How can a small protein cover a surface that mixes greasy patches with closely spaced charges? This site on a bacterial DUF5615 domain-containing protein sets nonpolar side chains beside an exposed strand edge, several arginines and a glutamate, and each makes different chemical demands on a partner.

The target sequence is: MNFFSDHDVYGQTIKFLHAHGHSVTRAQDVGLADAEDLEILRHATNHNLILLTRDSDFGILVFQQQEYSRGVIFLRVHPITLHAVHQQLLRVLAELTEAELYRSFITVESTRYRLRKLP

The starting design, a 94-residue minibinder, is: LRALLRDPDLTPEQRAIVRALFFLEFDKLAYADSVVDAATGERRVFSEEEKRRVRAYFERLRREVEEGGVAAAERIAARLDDDDADDRGVRRVV

The two are predicted to dock like this:
């Protein structure tokens, strides 16, 4: 699949996704390196890309401020949990259909993933 | 709120409080419709009543941060960084 990442997603995560047959366009690759979260969210939405992020602020944008989204994967990850969270990310991509991914806000953690329908 | 975390004038203590409040608001708003456990592969789907209990749980933690200051914020921030502690707290209310 083709994902859009904000500027805070680890390079190791992008390499991991590439190694498993996915592509990632980064915010810095499209001139959005210094963009605010709302602009990043709107770029992903307008291009029908699922947003990869480590920033829970996108949850507030989507659920509190009701900003439209075509799908978000929130990686609740830091350097010592990278391997475990990457394994859960593979499970998300294997167990959910594209249609489910496009209508969901998914929180990926070291021991589980959490699914919430987009409003 | 993200702009507040970038403020260079925040003490480490103030930053812990702002971070804890931010994560608690996110979990209150958007915790889950369902959760899939890594060990079992089992999907747990939350009813509307269970979602209300989860929201109330995170609202209670938010009040603890507001009332308890830096010590409460540091304790709760450490808990939020531990996925298992967070999940155990939610399981107790659903």
């Amino acid at each position: 699949m083709n994902f859009f990442s904000d500027h805070d997603v680890y390079g190791q995560t992008i390499k991991f996704l590439h190694a498993h047959g996915h592509s990632v366009t980064r915010a810095q690759d499209v001139g959005l390196a210094d963009a605010e979260d709302l602009e990043i969210l709107r770029h992903a939405t307008n291009h029908n890309l699922i947003l990869l992020t480590r920033d829970s602020d996108f949850g507030i944008l989507v659920f509190q401020q009701q900003e439209y989204s075509r799908g978000v994967i929130f990686l609740r990850v830091h350097p010592i949990t990278l391997h475990a969270v990457h394994q859960q990310l593979l499970r998300v991509l294997a167990e959910l259909t594209e249609a489910e991914l496009y209508r969901s806000f998914i929180t990926v953690e070291s021991t589980r993933y959490r699914l919430r329908k987009l409003p | 709120l993200r702009a507040l975390l970038r403020d260079p004038d925040l003490t480490p203590e103030q930053r812990a409080i702002v971070r804890a409040l931010f994560f608690l608001e996110f979990d209150k708003l958007a915790y889950a419709d369902s959760v899939v456990d890594a060990a079992t592969g089992e999907r747990r789907v939350f009813s509307e009543e269970e979602k209300r209990r989860v929201r109330a749980y995170f609202e209670r933690l938010r009040r603890e941060v507001e009332e308890g200051g830096v010590a409460a914020a540091e304790r709760i921030a450490a808990r939020l960084d531990d996925d298992d502690a967070d999940d155990r707290g939610v399981r107790r209310v659903v």

All structures and binding outcomes here are computational estimates, and none has been measured.

At the start, the binder's second helix lies against target Ser56, Ile60, Phe74 and Phe105. Its strand runs alongside target Tyr113 to Leu115, and its fifth helix sits near target Arg76, Glu109 and Arg112. Each candidate is made from, and compared with, the current lead, initially the starting design.

What does D86L, in the binder's fifth helix, do? Predicted binding is improved, and this candidate becomes the current lead. Asp86 forms a salt bridge with target Arg76 but also lies near the negative Glu109. Leucine only grazes these residues and Arg114, while binder Asp84 gains a salt bridge with target Arg112. Relief from repulsion, together with the new pairing, may outweigh the lost bridge.

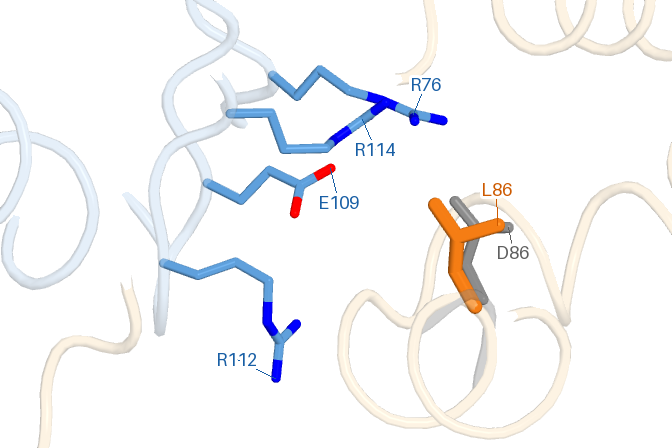
D86L is shown with the old side chain in gray, the new one in orange, and target Arg76, Glu109, Arg112 and Arg114 in blue. In every panel, a dashed line is a polar contact in that particular model; the description keeps to bonds found in a majority of the models.

How does R2V fare in the first helix? Predicted binding is essentially unchanged, so the current lead stays. Arg2 forms salt bridges with target Asp8 and Asp37, whereas valine rests against target Asp57. Those bridges seem to add little net benefit.

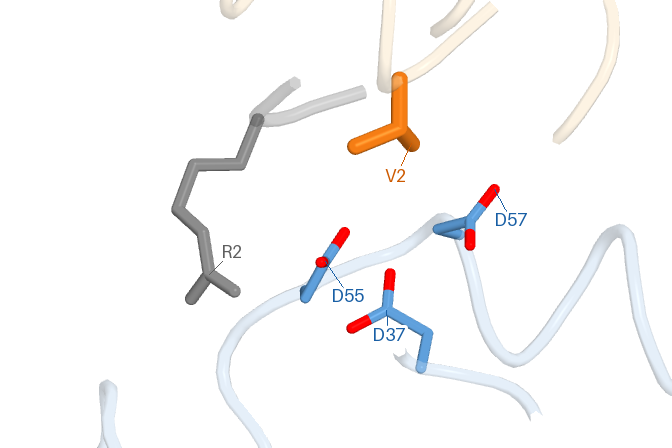
R2V appears near target Asp37, Asp55 and Asp57, with the old binder overlaid on the new pose.

What follows from combining D83E and D87L in the fifth helix? The candidate scores below the current lead. Glu83 adds a salt bridge with target Arg112 but remains close to the like charge of Glu109. Leu87 still touches Arg112 but loses the salt bridge that Asp87 makes. That loss may matter, though neither substitution is tested alone.

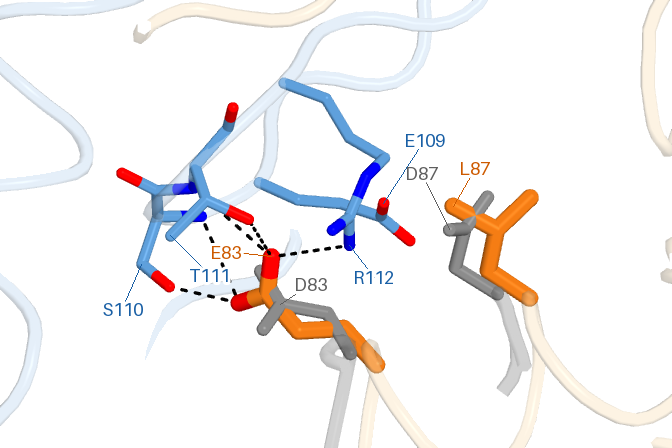
D83E and D87L are shown with target Glu109, Ser110, Thr111 and Arg112.

What happens with D33K, in the binder's strand? Predicted binding is sharply reduced. Asp33 pairs its backbone with target Leu115, forms a salt bridge with Arg116 and hydrogen-bonds to the backbone of Lys117. With lysine, the binder cannot be placed reliably. A positive charge facing target Arg116 plausibly turns attraction into repulsion.

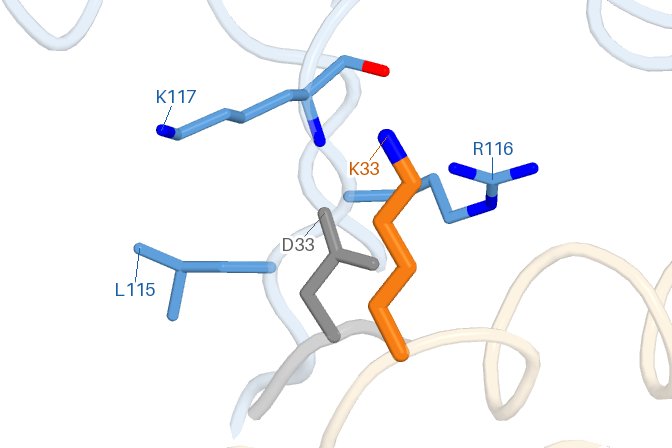
D33K is overlaid on the earlier pose beside target Leu115, Arg116 and Lys117.

How do F26Q in the second helix and Y31F in the following loop perform together? They are computed to be strongly unfavorable, and no dependable binding arrangement emerges. In the current lead, Phe26 nestles against target Ser56, Gly59, Phe74 and Phe105, while Tyr31 leans on target Arg114 and hydrogen-bonds to it through its backbone. Polar glutamine probably suits the largely nonpolar patch poorly, although Y31F may contribute.

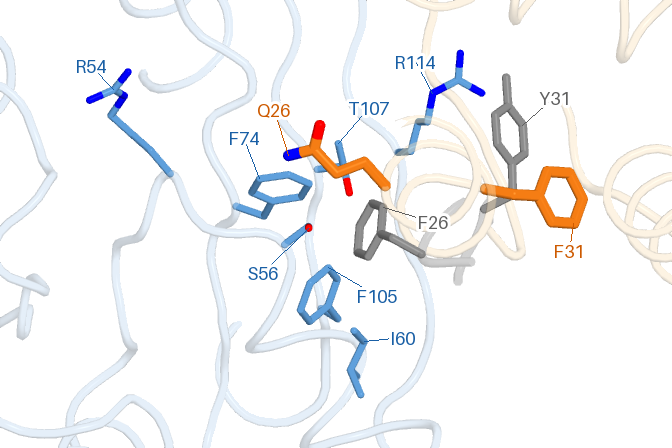
F26Q and Y31F are shown among target residues including Ser56, Phe74, Phe105 and Arg114.

What about F26L with Y31D? This pair scores far below the current lead, with the binder's position left uncertain. Leucine is nonpolar but lacks the broad ring that meets target Phe74 and Phe105. Aspartate could attract target Arg114, yet offers no aromatic face for it to lie against. Either loss could be responsible.

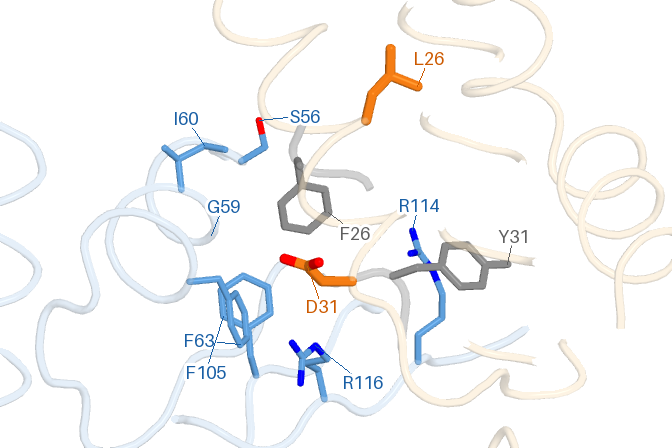
F26L and Y31D are superimposed on the earlier pose near target Phe63, Phe105 and Arg114.

Where does a candidate carrying D33R and D83N land? Predicted binding is greatly reduced, and the binder docks differently. Arg33 meets target Gln64 and Gln66 instead of Leu115 to Lys117, while Asn83 leaves the target's Glu109 to Arg112 segment for Arg116. The result resembles that of D33K, making charge reversal the likelier cause.

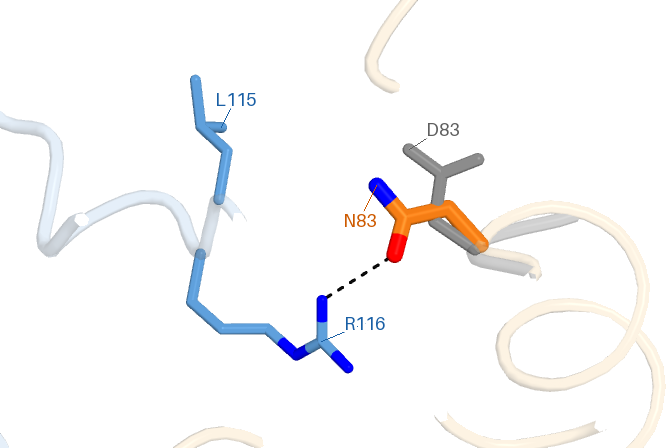
D83N appears with target Leu115 and Arg116, with the old binder overlaid on the new pose.

What is the effect of F22Q in the second helix with R62E in the third? The pair is predicted to strengthen binding, and both substitutions join D86L in the current lead. Phe22 only brushes target Asp57, and Gln22 only brushes Ser56; position 62 has no lasting target contact in either form. Elsewhere, binder Leu29 gains contact with target Phe63, and binder Glu25 loses a hydrogen bond to target Gln64. These contacts do not clearly explain the gain.

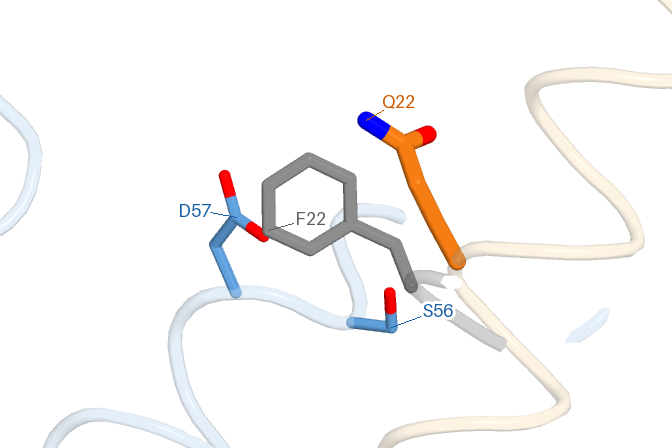
F22Q is shown beside target Ser56 and Asp57.

Does D27F, in the second helix, alter the prediction? Predicted binding stays about level, and the substitution is not kept. Asp27 forms salt bridges with target Arg76 and Arg114, which phenylalanine merely skims, and binder Leu29 loses contact with target Ile60 and Phe63. New polar contacts may compensate, including binder Asp81 with target His78 and binder Asp83 with target Arg76.

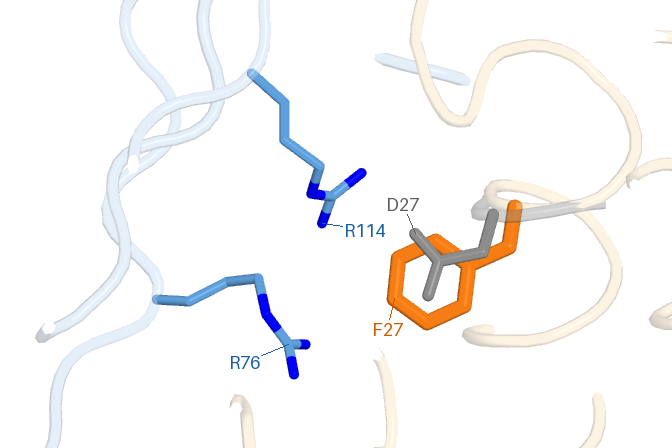
D27F is shown with target Arg76 and Arg114.

How does the design respond to R19Q in the second helix plus A38V just beyond the strand? It scores far below the current lead and has no well-defined placement. Removing Arg19 should ease repulsion from target Arg54. Ala38, however, fits against target Thr111 and shares a backbone hydrogen bond with it, so branched valine may crowd that junction. The two effects cannot be separated here.

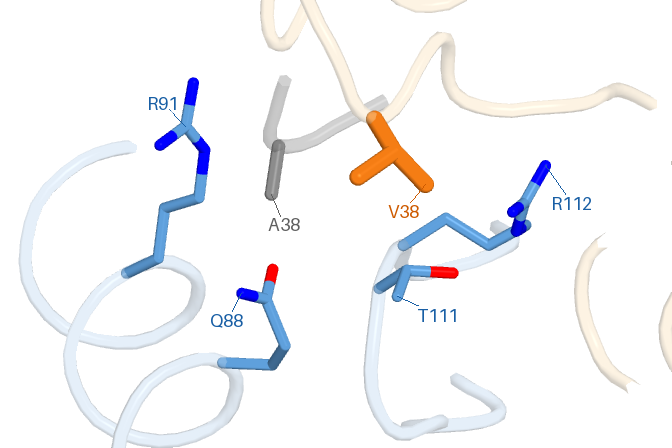
A38V is overlaid on the earlier pose near target Gln88, Arg91, Thr111 and Arg112.

What do F26I and L29D do in the second helix? They are predicted to weaken binding. Ile26 touches only target Ile60, giving up the patch around Phe74 and Phe105. Asp29 keeps none of leucine's contacts with target Ile60, Phe63 and Gln64. Other binder residues pick up contacts nearby, but these apparently cannot replace the lost nonpolar packing.

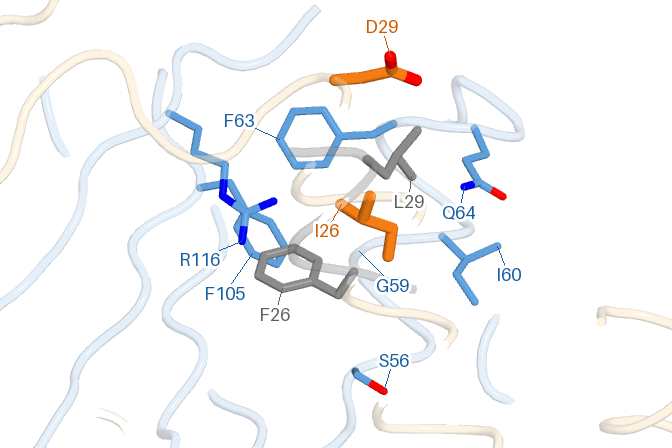
F26I and L29D appear with target residues including Ile60, Phe63, Gln64 and Phe105.

What comes of V35D in the strand? Predicted binding is about the same, and valine is retained. Both side chains lie against target Arg112 and Arg114, and aspartate adds a salt bridge with Arg112. Meanwhile, binder Asp84 loses its bonds to target Thr111 and Arg112, suggesting that one acid simply replaces another as the arginine's partner.

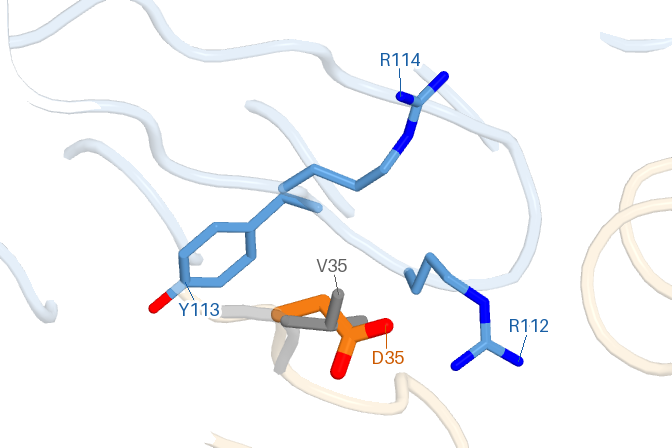
V35D is shown alongside target Arg112, Tyr113 and Arg114.

How does L86Y compare in the fifth helix? It is computed to be unfavorable. Tyrosine presses against target Arg76, which leucine scarcely reaches, but binder Asp27 loses its salt bridge to that arginine, and binder Leu29 loses contact with target Phe63. The larger ring may disturb more useful interactions than it supplies.

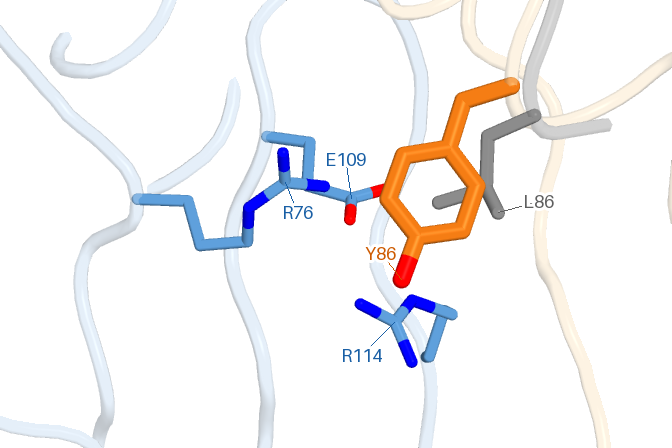
L86Y is shown near target Arg76, Glu109 and Arg114.

And L86D, which restores the starting residue? Predicted binding is reduced. Aspartate forms a salt bridge with target Arg112 but again sits near Glu109. Binder Asp84 loses its bonds to target Thr111 and Arg112, and binder Asp27 loses its bridge to target Arg76. Leucine's advantage over both aspartate and tyrosine may lie in leaving neighboring pairings undisturbed.

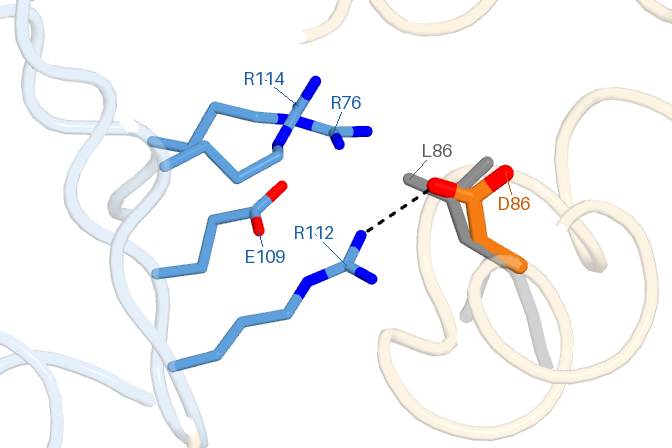
L86D appears among target Arg76, Glu109, Arg112 and Arg114.

What results from D83N with D84L, side by side in the fifth helix? The candidate scores below the current lead. Asn83 removes the charge conflict with target Glu109 and keeps a hydrogen bond to Ser110, though not to its backbone. Leu84 finds no steady partner, forfeiting the hydrogen bond to target Thr111 and the salt bridge with Arg112. That loss plausibly outweighs any relief at position 83.

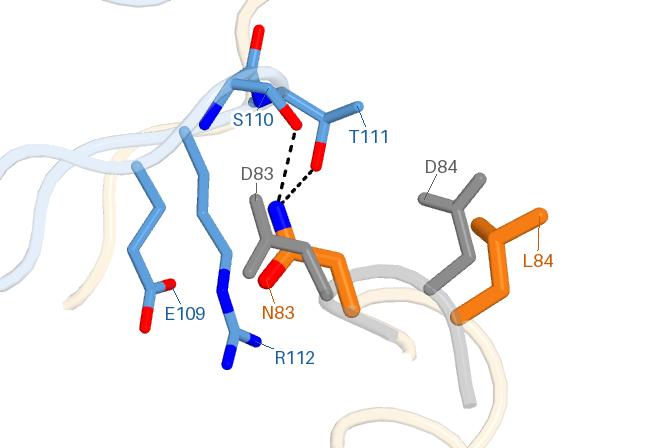
D83N and D84L are shown with target Glu109, Ser110, Thr111 and Arg112.

How do L29A in the second helix and V35W in the strand fare? Together they are predicted to weaken binding greatly. Ala29 still touches target Gln64 and gains a backbone hydrogen bond to Arg116, but no longer reaches Ile60 or Phe63. Trp35 keeps valine's contacts with target Arg112 and Arg114, while binder Asp84 loses its bonds to target Thr111 and Arg112. Lost packing and added bulk could both contribute.

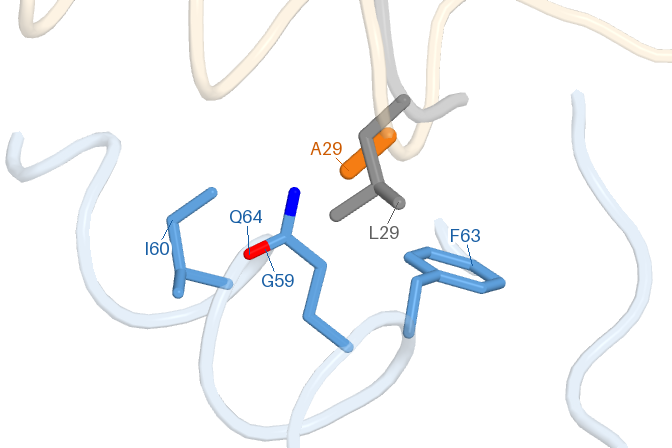
L29A is shown beside target Gly59, Ile60, Phe63 and Gln64.

What happens when R19N in the second helix accompanies A32Q just before the strand? The combination is computed to be highly unfavorable, yielding no trustworthy model of the complex. In the current lead, Arg19 lies near target Arg54, and Ala32 tucks against target Arg114. Glutamine may be too large there, but both candidates that replace Arg19 fare poorly, so the arginine may matter too.

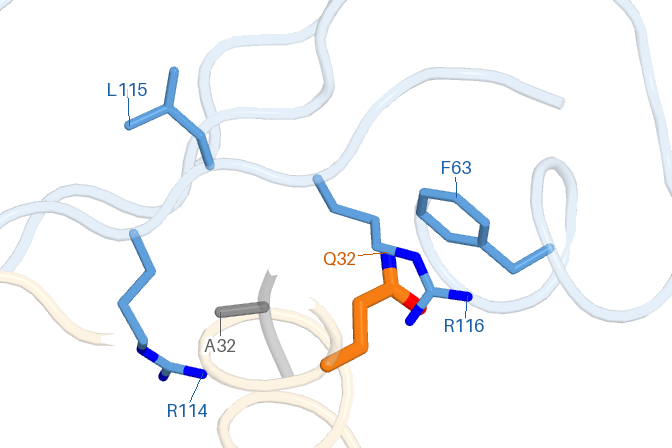
A32Q is superimposed on the earlier pose near target Phe63, Arg114, Leu115 and Arg116.

What is the effect of R79I in the fourth helix with D83P in the fifth? Predicted binding is improved, and both substitutions are carried forward. Position 79 has no persistent target contact before or after. Pro83 gives up aspartate's hydrogen bonds to target Ser110 but rests against Glu109 without a charge conflict. Reduced repulsion and a stiffer backbone may help, although neither substitution can be credited alone.

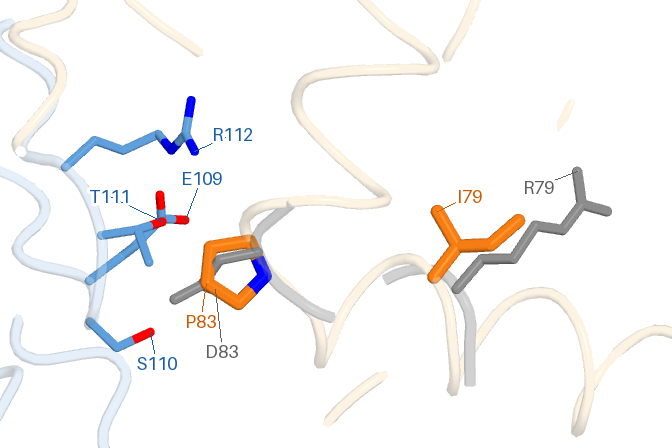
D83P and R79I are shown with target Glu109, Ser110, Thr111 and Arg112.

The best design overall carries F22Q, R62E, R79I, D83P and D86L. It scores far above the starting design, and its interface is predicted with confidence.

Its sequence is: LRALLRDPDLTPEQRAIVRALQFLEFDKLAYADSVVDAATGERRVFSEEEKRRVRAYFERLEREVEEGGVAAAERIAAILDDPDALDRGVRRVV

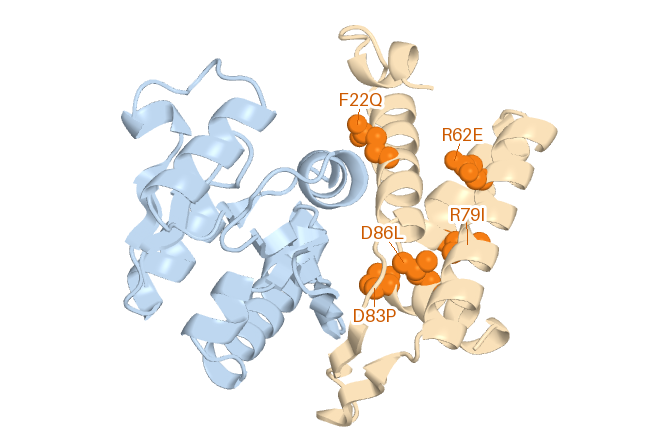
The whole final complex is shown with the target in pale blue, the binder in pale orange and the side chains that differ from the start as orange spheres.

For this target, the predictions favor a binder that combines nonpolar packing, strand pairing and selectively placed acids. Aromatic Phe26 and aliphatic Leu29 cover the target patch of Ile60, Phe63, Phe74 and Phe105. Binder residues 33 to 38 make backbone hydrogen bonds along target Thr111 to Leu115, with Asp33 facing target Arg116. Keeping binder Arg19, Tyr31 and the small Ala32 and Ala38 looks prudent, although these, like positions 26 and 29, are changed only in pairs.

In the binder's fifth helix, the predictions favor acids at 84 and 87 to meet target Arg112, and uncharged Pro83 and Leu86 near target Glu109, with only position 86 tested alone. Binder positions 2, 27 and 35 each tolerate a substitution that removes or adds salt bridges, so a bridge alone does not ensure a predicted gain. The changes to avoid are a positive charge at binder position 33, aspartate or tyrosine at 86 and, more tentatively, smaller or polar side chains at 26 and 29.